Scientist: The target is a lipocalin family protein from Flavobacteriaceae: MLLTFVSACSSDDDNNNNESDGTLVGTWIGVSSTFNGQNSGVPDNSIVKFTADNRTEFVYEGFGNNGEDITEYGDWSKNGSTLTITWDDADPGFENYILNITELTESSLKWETEISGEGTLTEAFIKQ

The starting design is a 63-residue minibinder: SLLEFVRAMVEELLERVEKSNPERYEQIEKIARKLEAEPSESAAIKALPALRRMQSKFPPAAR

Folding the sequences together gives this model.
Amino acid sequence: MLLTFVSACSSDDDNNNNESDGTLVGTWIGVSSTFNGQNSGVPDNSIVKFTADNRTEFVYEGFGNNGEDITEYGDWSKNGSTLTITWDDADPGFENYILNITELTESSLKWETEISGEGTLTEAFIKQ
Amino acid sequence: SLLEFVRAMVEELLERVEKSNPERYEQIEKIARKLEAEPSESAAIKALPALRRMQSKFPPAAR
């Protein structure tokens, strides 16, 4: 009789998109780059980091003018397999860096991008 | 060839940043020097990720 006031509207709305995005969160170490199926080994920039607050860091080892590492910062956003990087130092209206994720697991990340008129560049990473 | 394409990509990027971003100019030159020390298709492929990312940051030179 007195239980009629227990009408819960809360419950099972789970933000599954956030949990998919959570798989990307972490630090990734580059292990190969491939162009049109041709593999060349480890790329020059070997560390990429994604954080849960939608920030990203790309580390370019030894690229500084005095041999120091350079880190480039931006925002990331993911919609399905499409990963978009907006660099902090790019023009706001300039083209974003758009990547197509082809593999994402707890330990493996692969993505591809187009090199205009030439083909497809694929990068592969393992999670730290 | 891919090596000639990557060389052209480097030259175009250097033009984009020459006046506006001398620090980036030197960084792109480092990529070019590393490539030219041991030129090959493999070296060109290794350079592509950094070069593609720099393309995404700097608009083409004005006409």

What does the site look like?

Colleague: The target's strands and loops present aromatic residues, including Phe35, Tyr60, Phe63, Trp87 and Tyr97, alongside acidic Glu72, Asp89 and Glu123. The binder's third helix makes most of the contacts. All structures and effects here are computed rather than measured.

Scientist: In the binder's first helix, Phe5 touches target Ile115 and Glu118. Is the F5S mutant expected to bind less well?

Colleague: No, comparable binding is predicted. Ser5 hydrogen-bonds to target Glu118, perhaps offsetting the lost ring. The starting design remains the reference, our best so far, which changes only when a mutant improves on it.

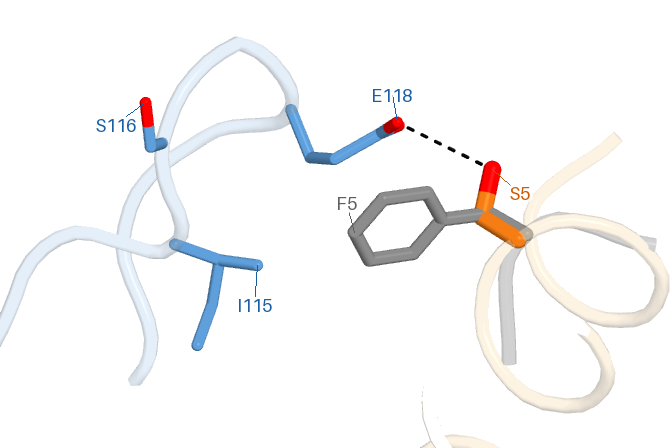
F5S beside target Ile115 and Glu118, with the old side chain gray, the new one orange and target residues blue. The close-ups each come from a single predicted structure, whose polar contacts are dashed; only those that persist from model to model count as bonds in the text.

Scientist: In the third helix, Ser56 meets target Trp87 and Tyr97, while Lys57 touches Trp87 and forms salt bridges with Glu72 and Asp89. What does S56N/K57H do to the interaction?

Colleague: It is predicted to loosen it. Asn56 adds a hydrogen bond to target Glu95's backbone, while His57 turns the salt bridges into hydrogen bonds. Histidine may suit those acids less well, but either replacement could be responsible.

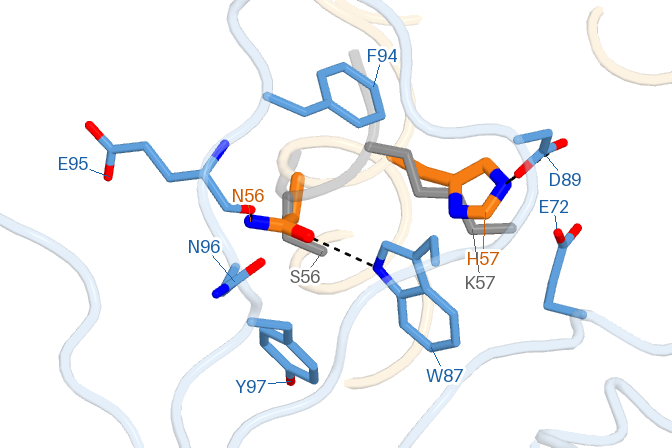
S56N/K57H near target Glu72, Trp87, Asp89, Glu95 and Tyr97.

Scientist: Arg24, in the second helix, also pairs with target Glu72 and Asp89. Does binding survive R24W intact?

Colleague: Yes, intact in the prediction. Trp24 rests against target Glu72 without either salt bridge, suggesting that this charge is dispensable. The reference keeps arginine.

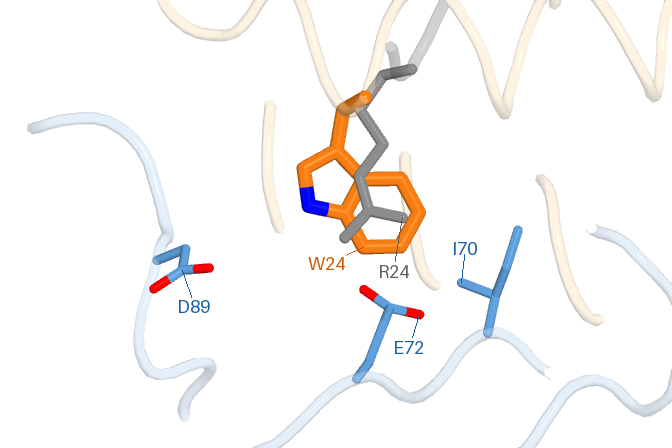
R24W near target Ile70, Glu72 and Asp89.

Scientist: Arg53, in the third helix, lies against target Phe58, Trp87 and Tyr97, hydrogen-bonds to Asn45 and Tyr97, and pairs with Glu123. Would one expect R53M to bind less well?

Colleague: No, one would expect better binding, and this becomes the reference. Met53 touches target Tyr60, Glu72, Trp87 and Tyr97. A flexible, nonpolar chain probably suits these rings better than a charge that must shed water to sit among them.

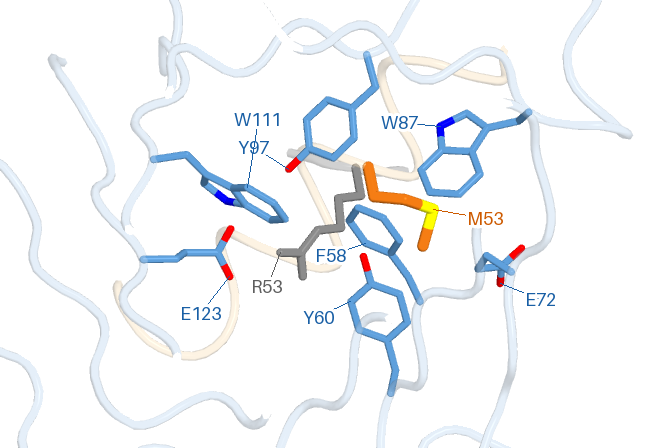
R53M among target Phe58, Tyr60, Trp87, Tyr97 and Glu123.

Scientist: With Met53 against those rings, what does M53N do?

Colleague: It loosens the modelled interaction. Asn53 still touches target Tyr60 and Trp87 but loses Glu72 and Tyr97. It is probably too short and polar for this space.

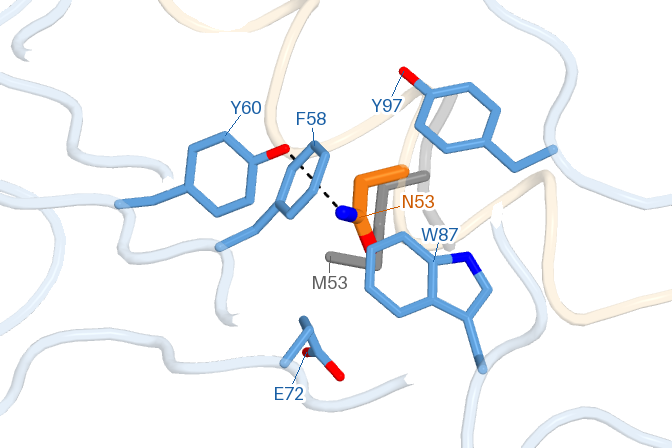
M53N among target Tyr60, Glu72, Trp87 and Tyr97.

Scientist: Besides its salt bridges, binder Lys57 now touches target Trp87 and Ala90 and shares a backbone hydrogen bond with Asp91. Does binding survive K57F intact?

Colleague: No, it is predicted to weaken. Phe57 keeps the backbone bond and touches target Glu72 and Trp87, but the salt bridges vanish. A nonpolar ring seems poorly matched to this acidic patch.

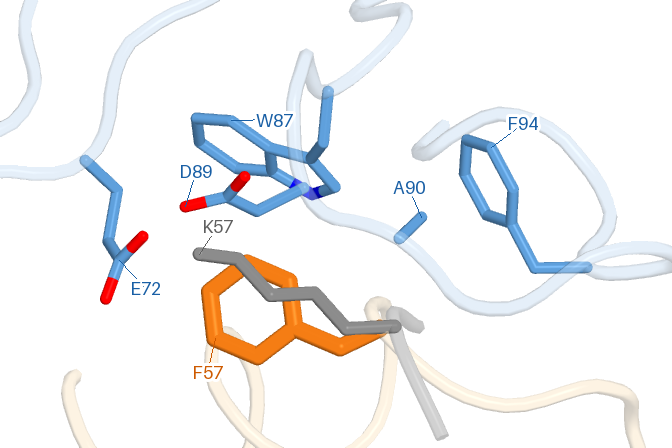
K57F near target Glu72, Trp87 and Asp89.

Scientist: Lys30, in the second helix, contacts target Gly64 and Asn65. Is K30Y/K57T, which also takes Lys57 from its acidic partners, expected to bind less well?

Colleague: No, similar binding is predicted, so neither replacement is kept. Tyr30 lies along target Phe63, Gly64 and Asn65, while Thr57 touches only Trp87. Tyrosine may compensate for the missing salt bridges, or a small residue may simply be tolerated at 57.

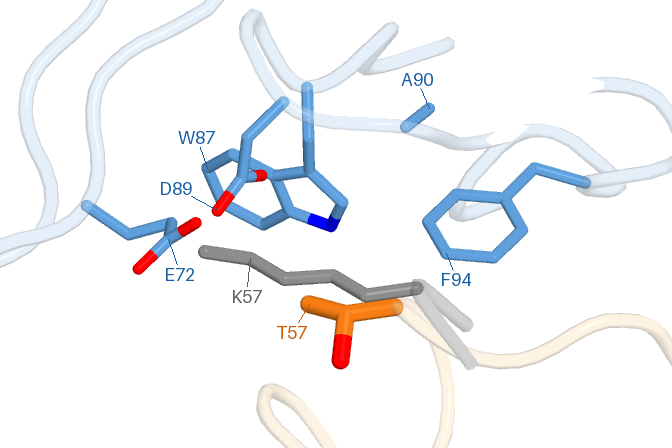
K57T near target Glu72, Trp87 and Asp89.

Scientist: And what does K57Y do, replacing the same salt-bridging lysine?

Colleague: It loosens the predicted interaction. Tyr57 hydrogen-bonds to target Glu72 and touches Trp87, Asp89 and Ala90, but binder Ser56 loses its hydrogen bond to Trp87. Again, a ring seems a poor substitute for a flexible, positive chain.

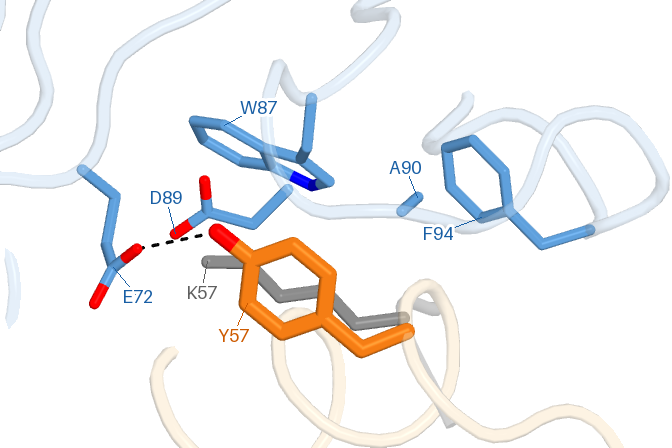
K57Y near target Glu72, Trp87, Asp89 and Ala90.

Scientist: In the third helix, Ala50 touches target Tyr60 and Phe63, and Arg52 meets Tyr97, Ile115 and the backbone of Glu114. Does binding survive A50V/R52S?

Colleague: Yes, it is predicted to improve, and both join the reference. Val50 meets the same rings, perhaps filling the space better, while Ser52 hydrogen-bonds to target Tyr97. Their contributions cannot be separated here.

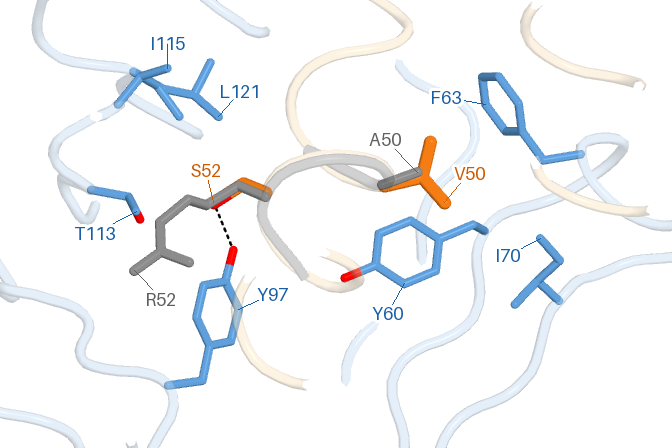
A50V/R52S near target Tyr60, Phe63, Tyr97 and Ile115.

Scientist: Would one expect S52A, which removes that bond to target Tyr97, to bind less well?

Colleague: No, comparable binding is expected. Ala52 only grazes target Tyr97, Thr113, Ile115 and Leu121, so the hydrogen bond probably contributes little. Serine stays.

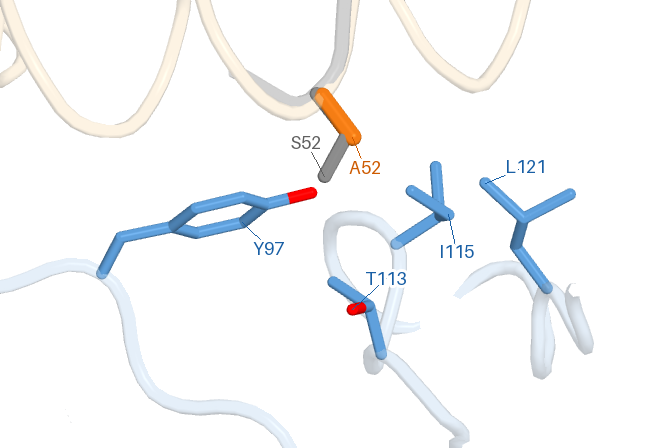
S52A near target Tyr97, Thr113, Ile115 and Leu121.

Scientist: Binder Met53 still contacts target Tyr60, Glu72, Trp87 and Tyr97. What does the reversal M53R do?

Colleague: It loosens the computed interaction. Arg53 regains its salt bridge with target Glu123, but that apparently does not repay the cost of placing a charge among aromatic rings.

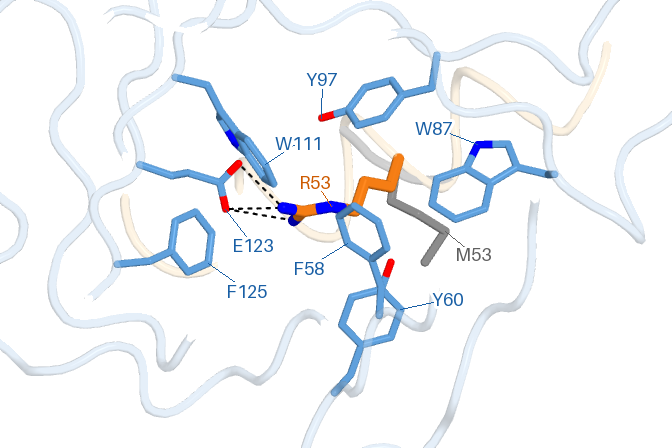
M53R among target Phe58, Tyr60, Trp87, Tyr97 and Glu123.

Scientist: A helical turn away, binder Pro49 touches target Leu121 and Glu123. Does binding survive P49I/M53I intact?

Colleague: No, predicted binding weakens. Ile49 adds target Tyr60 and Ile53 keeps methionine's partners, but binder Ile45 loses target Ser33 and Gln38. The branched chains may shift how the helix sits, though neither can be blamed alone.

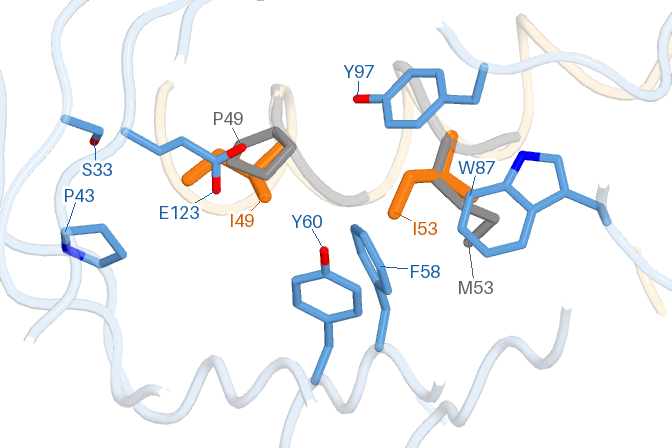
P49I/M53I near target Tyr60, Trp87, Tyr97 and Glu123.

Scientist: Early in the third helix, Ser42 hydrogen-bonds to target Ser40's backbone. Is S42E predicted to bind less well than the reference?

Colleague: No, about the same is expected. Glu42 touches target Ser40 without that bond, suggesting it is not essential here. The reference is unchanged.

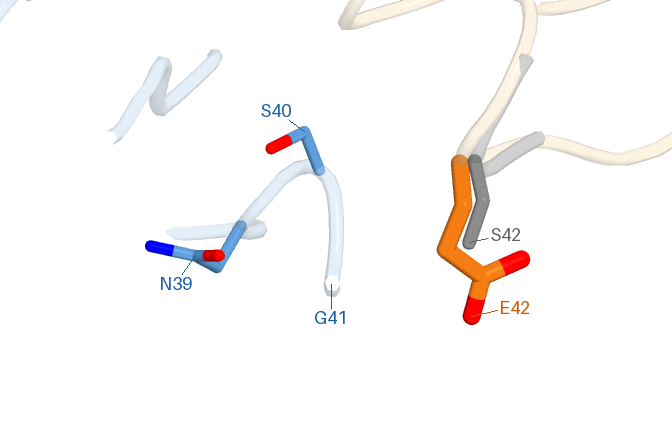
S42E beside target Asn39, Ser40 and Gly41.

Scientist: Pro59, in the binder's tail loop, rests on target Phe94. What does P59K do to the interaction?

Colleague: It is predicted to tighten it, and this mutant becomes the reference. Lys59 retains Phe94 and touches target Asp91, which hydrogen-bonds to the backbones of binder Lys57 and Lys59. Removing proline frees a backbone amide and may let the loop settle better; no new salt bridge appears.

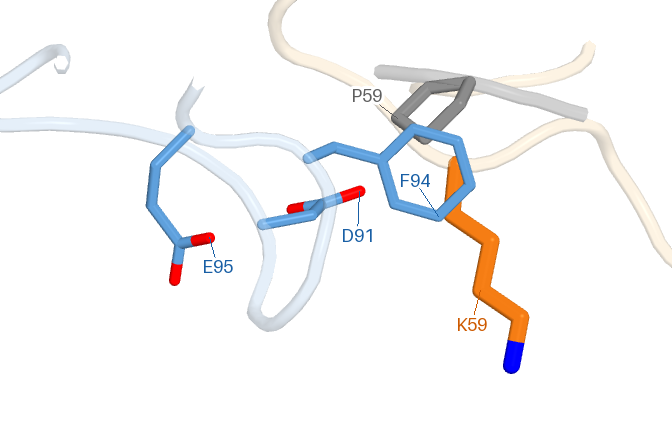
P59K near target Asp91, Phe94 and Glu95.

Scientist: Gln27, in the second helix, touches target Ile70, and binder Ser42 still bonds to target Ser40. Does binding survive Q27N/S42E intact?

Colleague: No, it weakens greatly in the prediction. Both residues keep their neighbors, though the hydrogen bond at 42 goes. That loss was tolerated earlier, so the contacts do not explain such a large drop.

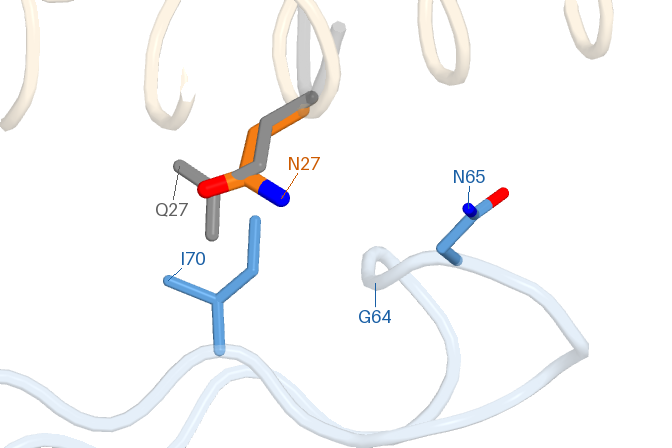
Q27N, from Q27N/S42E, near target Gly64, Asn65 and Ile70.

Scientist: In the third helix, Ala47 just brushes target Phe63, while Val50 sits against Tyr60 and Phe63. Would one expect A47V/V50R to bind less well?

Colleague: Yes, it is predicted to bind less well. Val47 makes no lasting target contact, and Arg50 meets the same rings as valine. A long, charged chain may be unwelcome there, although Val47 could also contribute.

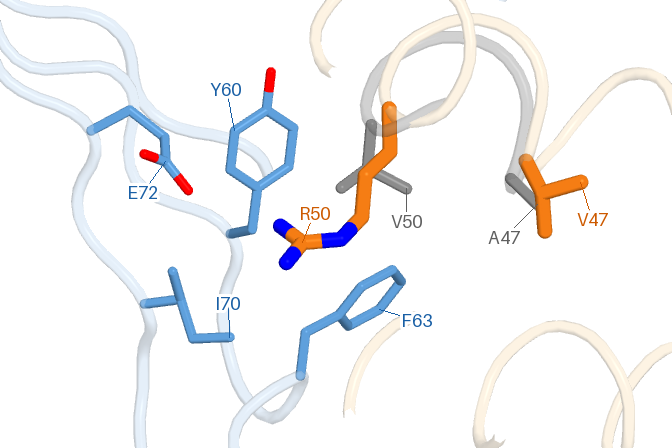
A47V/V50R near target Tyr60, Phe63, Ile70 and Glu72.

Scientist: What does Q27N do alone, shortening the glutamine that touches target Ile70?

Colleague: It loosens the modelled interaction, though less than with S42E. Asn27 keeps Ile70 and gains a hydrogen bond to target Asn65, while binder Lys30 no longer rests against target Gly64. Glutamine's extra length may give a better fit beside that loop.

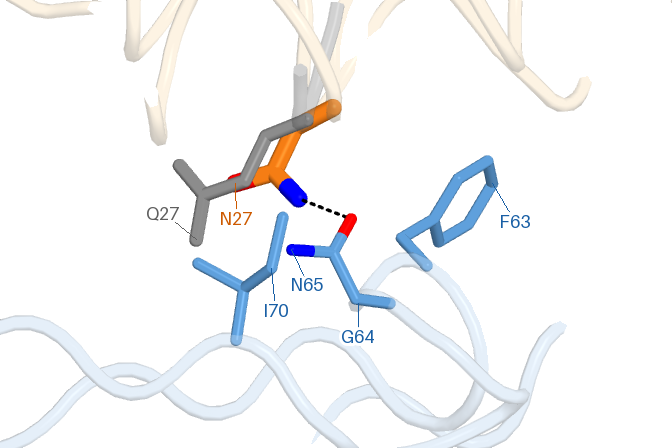
Q27N near target Phe63, Gly64, Asn65 and Ile70.

Scientist: Lys34 in the second helix touches target Phe63, and Lys46 in the third touches target Val42. Does binding survive K34M/K46A intact?

Colleague: Yes, it is predicted to hold, and the reference stays. Met34 keeps Phe63, while Ala46 only skims target Ser40, Val42 and Phe63. Neither charge appears essential.

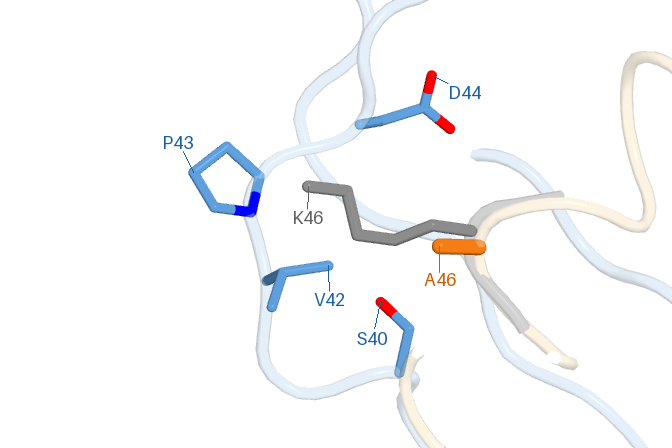
K46A near target Ser40, Val42, Pro43 and Asp44.

Scientist: Which design is best overall?

Colleague: The one carrying A50V/R52S/R53M/P59K, predicted to bind far better than the start, with a confidently modelled interface: SLLEFVRAMVEELLERVEKSNPERYEQIEKIARKLEAEPSESAAIKALPVLSMMQSKFKPAAR

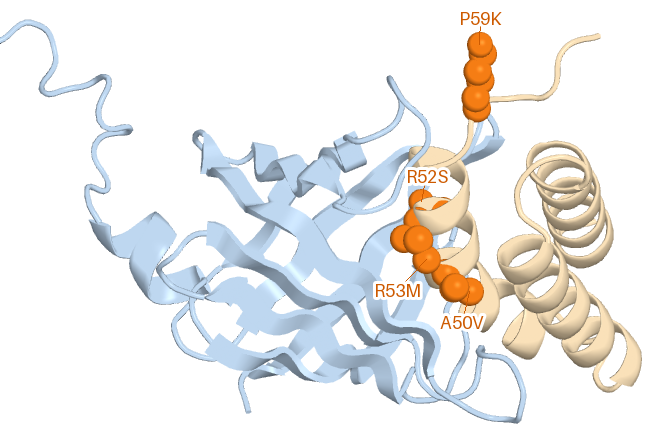
The final complex, with the target pale blue, the binder pale orange and side chains that differ from the start as orange spheres.

Scientist: So what does this target want from a binder?

Colleague: The predictions favor a helix that lays nonpolar side chains against the target's aromatic residues. Binder Ile45 and Leu48 cover target Phe35, Val50 meets Tyr60 and Phe63, and Met53 reaches Trp87 and Tyr97. Methionine at 53 has the clearest support; valine at 50 is favored together with a small residue at 52. Around this core, they favor Lys57 beside the target's acids, Gln27 against target Ile70, and lysine over proline at 59, where the backbone can bond to target Asp91.

Binder positions 5, 24, 34 and 46 appear more tolerant. The predictions argue against arginine or asparagine at 53, aromatic rings at 57 and asparagine at 27, especially with Glu42. Arginine at 50 and isoleucines at 49 and 53 also look unfavorable, though only paired replacements support that.